# Designing a minibinder for a lipid transfer protein

The binder covers a largely hydrophobic surface on the phosphatidylglycerol/phosphatidylinositol transfer protein of *Mycosarcoma maydis*: an exposed strand edge beside a proline-rich loop.

Target sequence: WEPTPGQGWQWSSCGTGDEVVNVESIVVSPDPPVPGQNLTVRAKGTVKDEVSDGTFADVIVKLGLIRLLARRFDVCEQARESNADLQCPLSAGEYELEHTVALPREIPPGKFNVHITGENQDGSNLLCLDLSIQFGFRR

Starting binder, 85 residues: GEEEEFLELETAFIVVSIYSYLAKKYGLKDELGEISALGLLKKLVENFSKEEVIEAIDLFEKRYGSPAYKKFKKIVLEEYKKYNQ

Structure prediction before any mutation:
Amino acid sequence: WEPTPGQGWQWSSCGTGDEVVNVESIVVSPDPPVPGQNLTVRAKGTVKDEVSDGTFADVIVKLGLIRLLARRFDVCEQARESNADLQCPLSAGEYELEHTVALPREIPPGKFNVHITGENQDGSNLLCLDLSIQFGFRR
Amino acid sequence: GEEEEFLELETAFIVVSIYSYLAKKYGLKDELGEISALGLLKKLVENFSKEEVIEAIDLFEKRYGSPAYKKFKKIVLEEYKKYNQ
């Protein structure tokens, strides 16, 4: 797939192929995302082994050289707290998910990079994703 | 660990916006390397006067109408107290 239209959103895998979660597509609406508006994320992927309690994801958000966020999330706890459609234990299989977030209007203009990694409960690599979001300057 | 580098995301957005605005307005050419949002807050109070920063915060609050700017003002005032020690 090619995210060339709406050059304000891109994603790629930074994984080696051995990860428990293989993300196959991520589509956002609106594209590009707009501060102060809802953003809907639709993702498809394959899970190769069970994901259960103890699995975590590390999320780093940068704007240029400025690190805005660097936080570890307990994946199963987050799914329970948000009442996500997918819950642990998550068996191997193919999955689709849709999630809508309200973007704050305080988002400054610029290119945001999000790096997501993690480990499954057994210590194996969970996933590796790089996301790029351009806000402001032009639509 | 991560708590030391973590501001609430809304606060991090605002410090970036205020710093960028003031740097442009007063012609500050700084050479920022990799820096956290908390580190940028410290640079803000180091490089600009309290009056300049408060004026900018008030401008952005009027323009955007978010209560986050009042919260940020309190954070900035506390940071100036630390800086003047």
């Amino acid at each position: 797939w090619e995210p060339t239209p709406g050059q304000g959103w891109q994603w790629s895998s930074c994984g080696t192929g051995d990860e428990v979660v293989n993300v196959e597509s991520i589509v956002v609406s609106p594209d590009p995302p707009v501060p102060g508006q809802n953003l809907t994320v639709r993702a498809k992927g394959t899970v190769k082994d069970e994901v259960s309690d103890g699995t975590f994801a590390d999320v780093i958000v940068k704007l240029g050289l400025i690190r805005l966020l660097a936080r570890r999330f307990d994946v199963c706890e987050q799914a329970r707290e948000s009442n996500a459609d997918l819950q642990c234990p998550l068996s191997a299989g193919e999955y689709e998910l849709e999630h809508t977030v309200a973007l704050p209007r305080e988002i400054p203009p610029g290119k945001f990079n999000v790096h997501i990694t993690g480990e499954n409960q057994d210590g194996s690599n969970l996933l590796c994703l790089d996301l790029s979001i351009q806000f402001g300057f032009r639509r | 660990g991560e708590e030391e580098e973590f501001l609430e995301l809304e606060t991090a957005f605002i410090v970036v916006s205020i710093y960028s605005y003031l740097a442009k307005k007063y012609g500050l050419k700084d050479e920022l390397g990799e820096i956290s949002a908390l580190g940028l807050l410290k640079k803000l109070v180091e490089n600009f006067s309290k009056e300049e920063v408060i004026e900018a915060i008030d401008l952005f609050e009027k323009r955007y109408g978010s209560p986050a700017y009042k919260k940020f003002k309190k954070i900035v005032l506390e940071e100036y107290k630390k800086y003047n020690q």

The binder's first helix lays L9, A12, F13 and V16 across target I66, L68, P108 and their neighbors. Binder I35 and A37 form backbone hydrogen bonds along the strand edge, at target L65 and R67. Below, residues belong to the binder unless marked as the target's.

All structures and effects on binding here are computed predictions, not laboratory measurements.

## L to I at position 7, S to Y at position 36, S to K at position 66

This variant is expected to be a far weaker binder than the start. The model cannot place it reliably. Originally, S66 hydrogen-bonds to target E106 while L7 and S36 graze the strand, but no single mutation can be blamed.

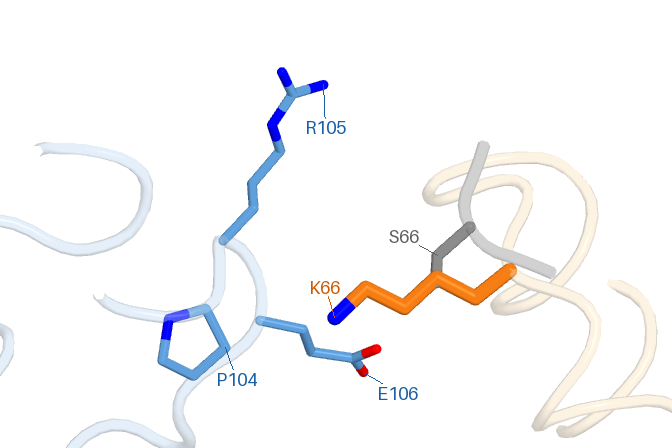
S to K at position 66 near target P104, R105 and E106, with the old side chain gray, the new orange and the target blue. Dashes in these pictures mark polar contacts in a single prediction; the description keeps to bonds found in a majority of the models.

## E to D at position 5, L to I at position 9, E to D at position 34, A to L at position 37

Binding is far less likely, by the model, and no dependable arrangement emerges. A37 pairs its backbone with target R67, so a larger side chain may obstruct that close approach, although the packing residues L9 and E34 change too.

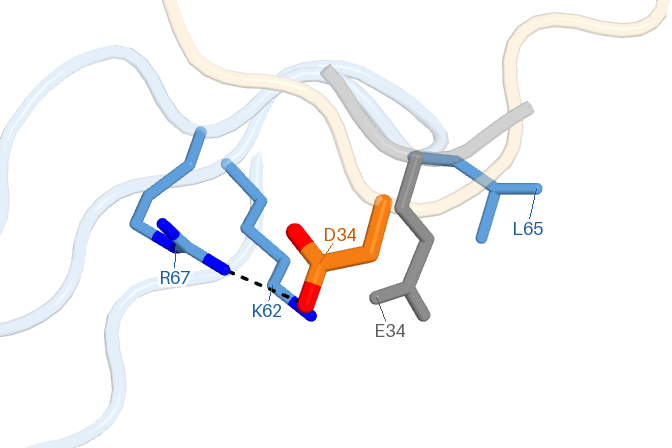
E to D at position 34, with target K62, L65 and R67.

## A to N at position 12, L to V at position 32, A to Q at position 37, A to K at position 68

These mutations are predicted to destabilize the complex severely, leaving its geometry uncertain. A12 rests against target L68 and A37 bonds to target R67; larger polar residues plausibly fit poorly in these spots.

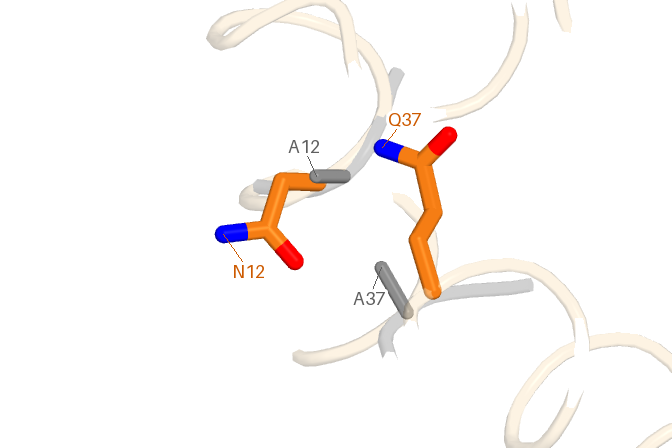
A to Q at position 37 and A to N at position 12, with the old binder overlaid on the new pose.

## V to I at position 16, S to K at position 66

Predicted affinity is about unchanged, so the start remains the running best. I16 keeps target I66 and P108 and adds target L63, while K66 touches target E106 without serine's hydrogen bond. The mutations may be neutral or may offset each other.

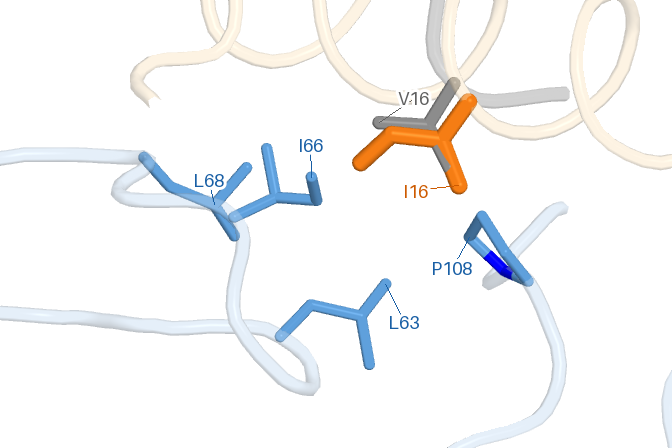
V to I at position 16, with target L63, I66 and P108.

## L to I at position 9, E to Q at position 10, L to R at position 38, E to R at position 46

This variant is roughly level by the score and is not kept. I9 adds target V61, and Q10 replaces a like-charge encounter with target E106 by a hydrogen bond. Neither arginine makes steady contact. Seemingly better chemistry brings no net gain.

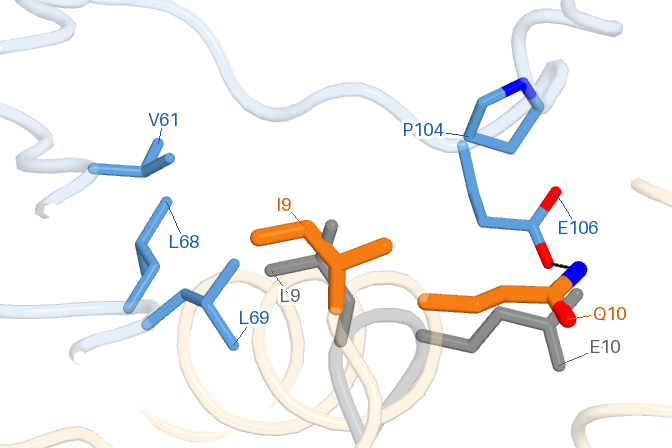
L to I at position 9 and E to Q at position 10, with target V61, L68 and E106.

## F to W at position 13, V to I at position 16, I to S at position 35, S to D at position 36

Affinity is expected to fall sharply, and the model finds no convincing placement. F13 normally nestles among six target residues, and I35 covers target I66. Tryptophan may crowd the first site, and serine may leave the second exposed.

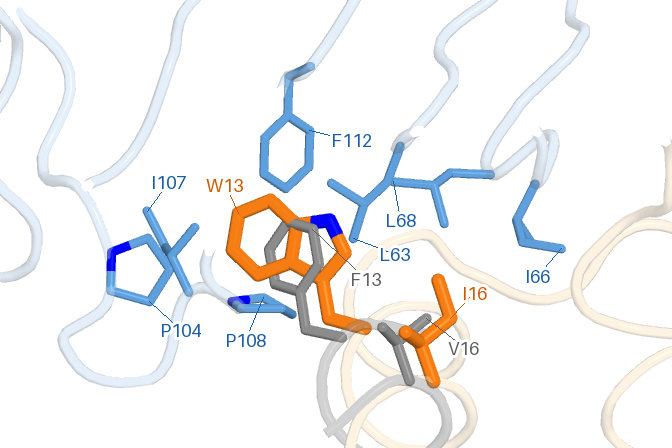
F to W at position 13 and V to I at position 16, with target I66, L68, P108 and F112.

## E to R at position 2, F to L at position 13, E to L at position 34, Y to N at position 69

The variant is inferior by the score. Of phenylalanine's partners, L13 retains only target P108 and F112, and N69 lets go of target E106. Leucine probably underfills the hydrophobic site, though its effect is not isolated.

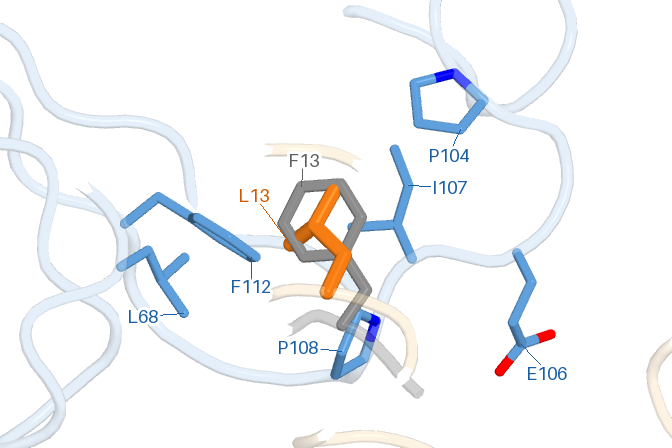
F to L at position 13, with target L68, P104, P108 and F112.

## L to E at position 7, E to L at position 8, L to I at position 9, K to E at position 50

A weaker binder is expected. Residue 9 shifts from target L68 to L69, which F6 no longer touches, and E5 gains a salt bridge to target R71. That bridge apparently cannot make up for the disturbed packing.

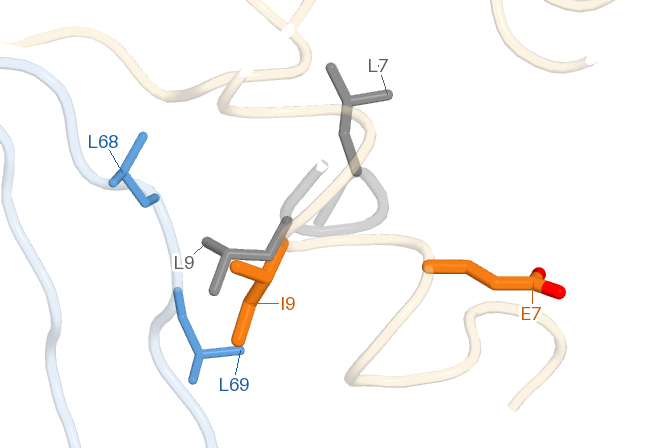
L to I at position 9 and L to E at position 7, with target L68 and L69.

## L to I at position 32, E to M at position 34

This pair is expected to reduce affinity. E34 lies against target L65, whereas M34 and I32 only brush it. The loop leading into the strand pairing may sit less snugly.

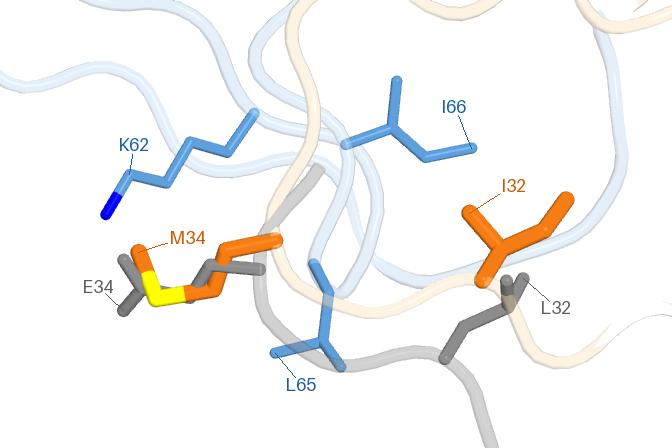
E to M at position 34 and L to I at position 32, with target K62, L65 and I66.

## L to I at position 7, S to Y at position 20

These mutations are predicted to stabilize the complex, and both enter the running best. Serine has no lasting contact, but Y20 reaches target I66 and P109, extending the helix's hydrophobic face. Residue 7 still just skims target L68, making tyrosine the likelier contributor.

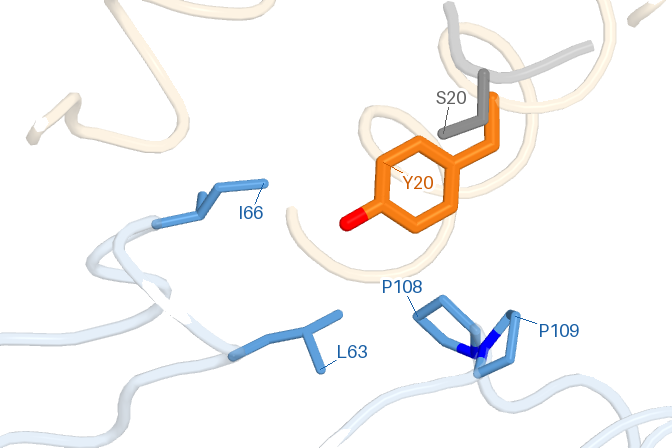
S to Y at position 20, with target I66, P108 and P109.

## V to Y at position 16, A to Y at position 37, Y to M at position 64

By the model, this variant is far less likely to bind than the running best. No reliable complex forms. Tyrosines may overcrowd the close-fitting positions 16 and 37, while methionine removes a ring from target R105 and E106.

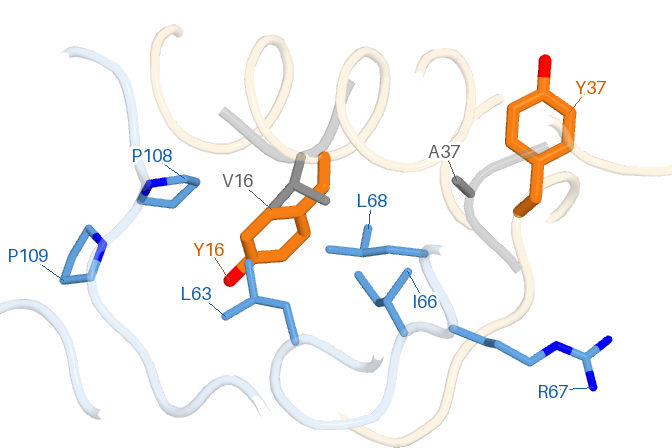
V to Y at position 16 and A to Y at position 37, with target I66, R67 and P108.

## F to Y at position 6, Y to W at position 21, S to W at position 36, R to V at position 63

The result is far inferior by the score. Y6 gains target L69 and W36 gains target R67 and A70, but A12, F13 and V16 lose target L68, P104 and P108, respectively. Peripheral bulk may displace the central helix.

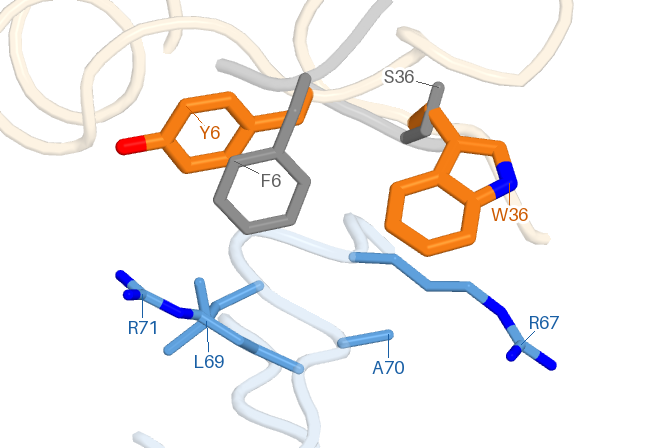
S to W at position 36 and F to Y at position 6, with target R67, L69 and A70.

## K to E at position 24, E to R at position 46, K to E at position 70, E to I at position 79

Together these are expected to enhance affinity, and all are carried forward. E24 forms a salt bridge with target R139, which lysine's positive charge would not allow. The others lack steady target contacts but could contribute through the fold.

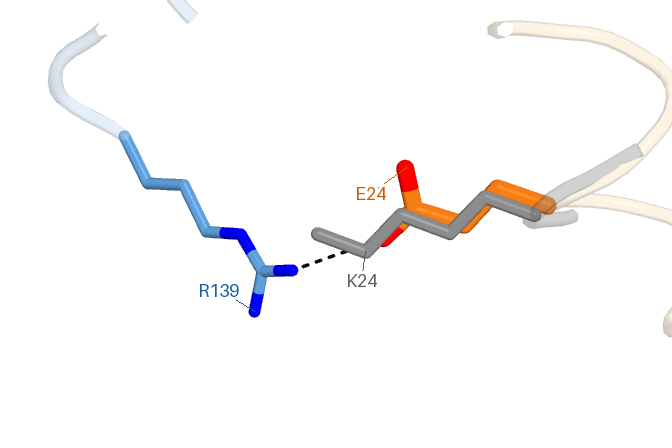
K to E at position 24, with target R139.

## L to I at position 9, S to D at position 36, Y to H at position 64, Y to L at position 83

Predicted binding hardly moves, and the running best stands. D36 gains a salt bridge to target R67, but H64 loses tyrosine's hydrogen bond to the target W1 backbone and most of its packing. Gain and loss may cancel.

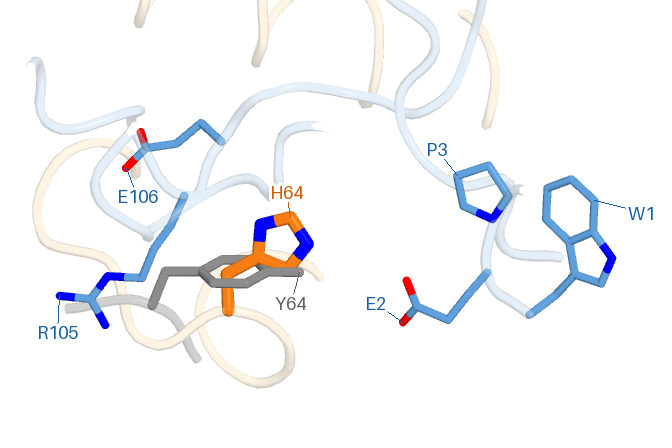
Y to H at position 64, with target W1, R105 and E106.

## L to I at position 9, I to V at position 35

The pair is predicted to destabilize the complex. I9 loses target V61, while the smaller V35 preserves the backbone bonds and contact with target I66. Thinner hydrophobic packing is possible, but the contacts give no clear explanation.

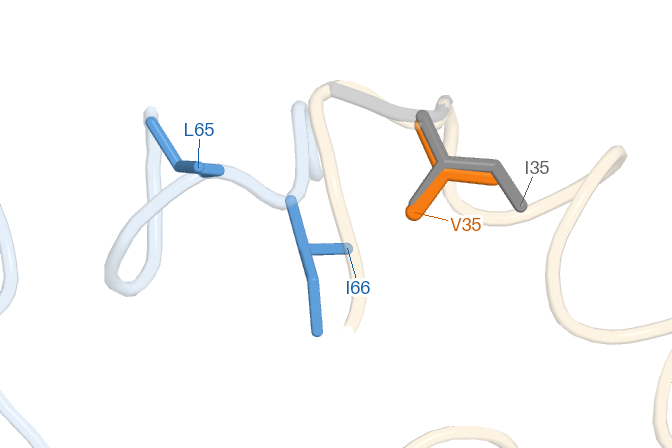
I to V at position 35, with target L65 and I66.

## T to Q at position 11, L to F at position 38, Y to F at position 80

Slightly superior by the score, this variant becomes the running best. None of these positions steadily touches the target, before or after. Y69 gains a hydrogen bond to target E106, so any benefit seems indirect.

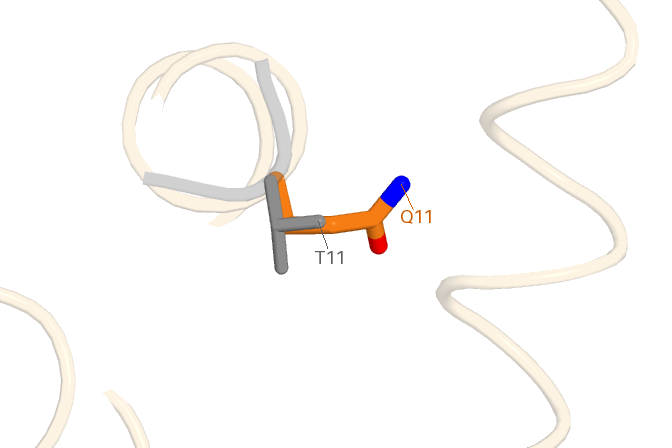
T to Q at position 11, with no target residue close enough to draw.

## Y to F at position 20, I to E at position 79

This variant is expected to bind more weakly. Y20 lies against target W1 and P109, whereas F20 contacts target I66, and S17 and Y64 lose hydrogen bonds to the target. The hydroxyl may help position the ring, although position 79 could also matter.

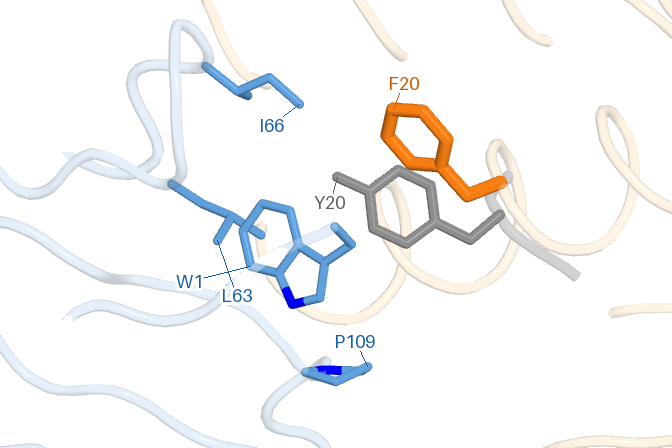
Y to F at position 20, with target W1, I66 and P109.

## L to I at position 9, A to S at position 12, Y to E at position 20, I to V at position 75

Reduced affinity is predicted. S12 adds a hydrogen bond to the target L68 backbone, but I9 trades target V61 for L69, and E20 abandons target W1 and P109. A carboxylate seems a poor substitute for ring packing.

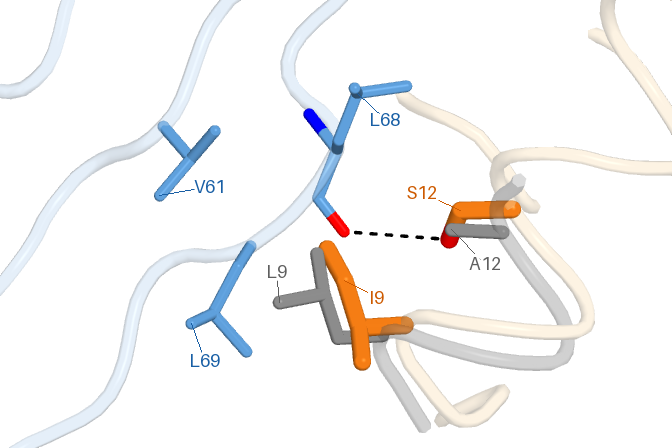
L to I at position 9 and A to S at position 12, with target V61, L68 and L69.

## The final design and what the target favors

The overall best carries I7, Q11, Y20, E24, F38, R46, E70, I79 and F80. It is far superior to the start by the score, with moderate confidence in its predicted interface.

Final sequence: GEEEEFIELEQAFIVVSIYYYLAEKYGLKDELGEISAFGLLKKLVRNFSKEEVIEAIDLFEKRYGSPAYEKFKKIVLEIFKKYNQ

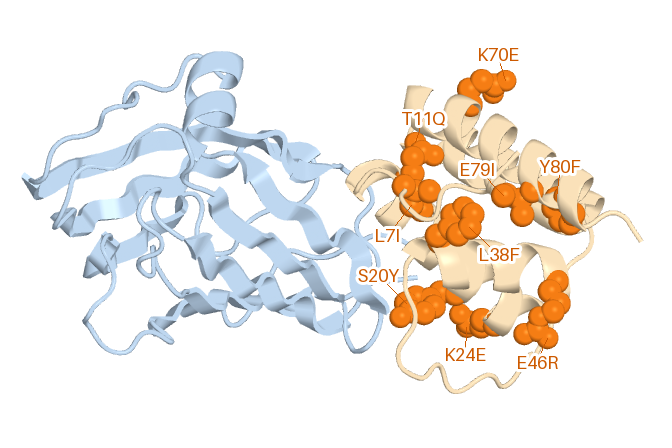
The final complex, with the target pale blue, the binder pale orange and side chains that differ from the start as orange spheres.

The predictions favor a hydrophobic helix face: leucine at 9, alanine at 12, phenylalanine at 13, valine or isoleucine at 16, and tyrosine at 20. Alongside it, I35 and a small A37 pair with the target's strand edge. At the rim, they favor an acid at 24 facing target R139, with S17, Y64 and Y69 offering hydrogen bonds around target E106 and W1.

They disfavor variants that enlarge positions 12 or 37, put aromatic rings at 16 or 36, shrink I35, or replace F13 or Y20. Because mutations come in groups, each single-position preference remains an inference.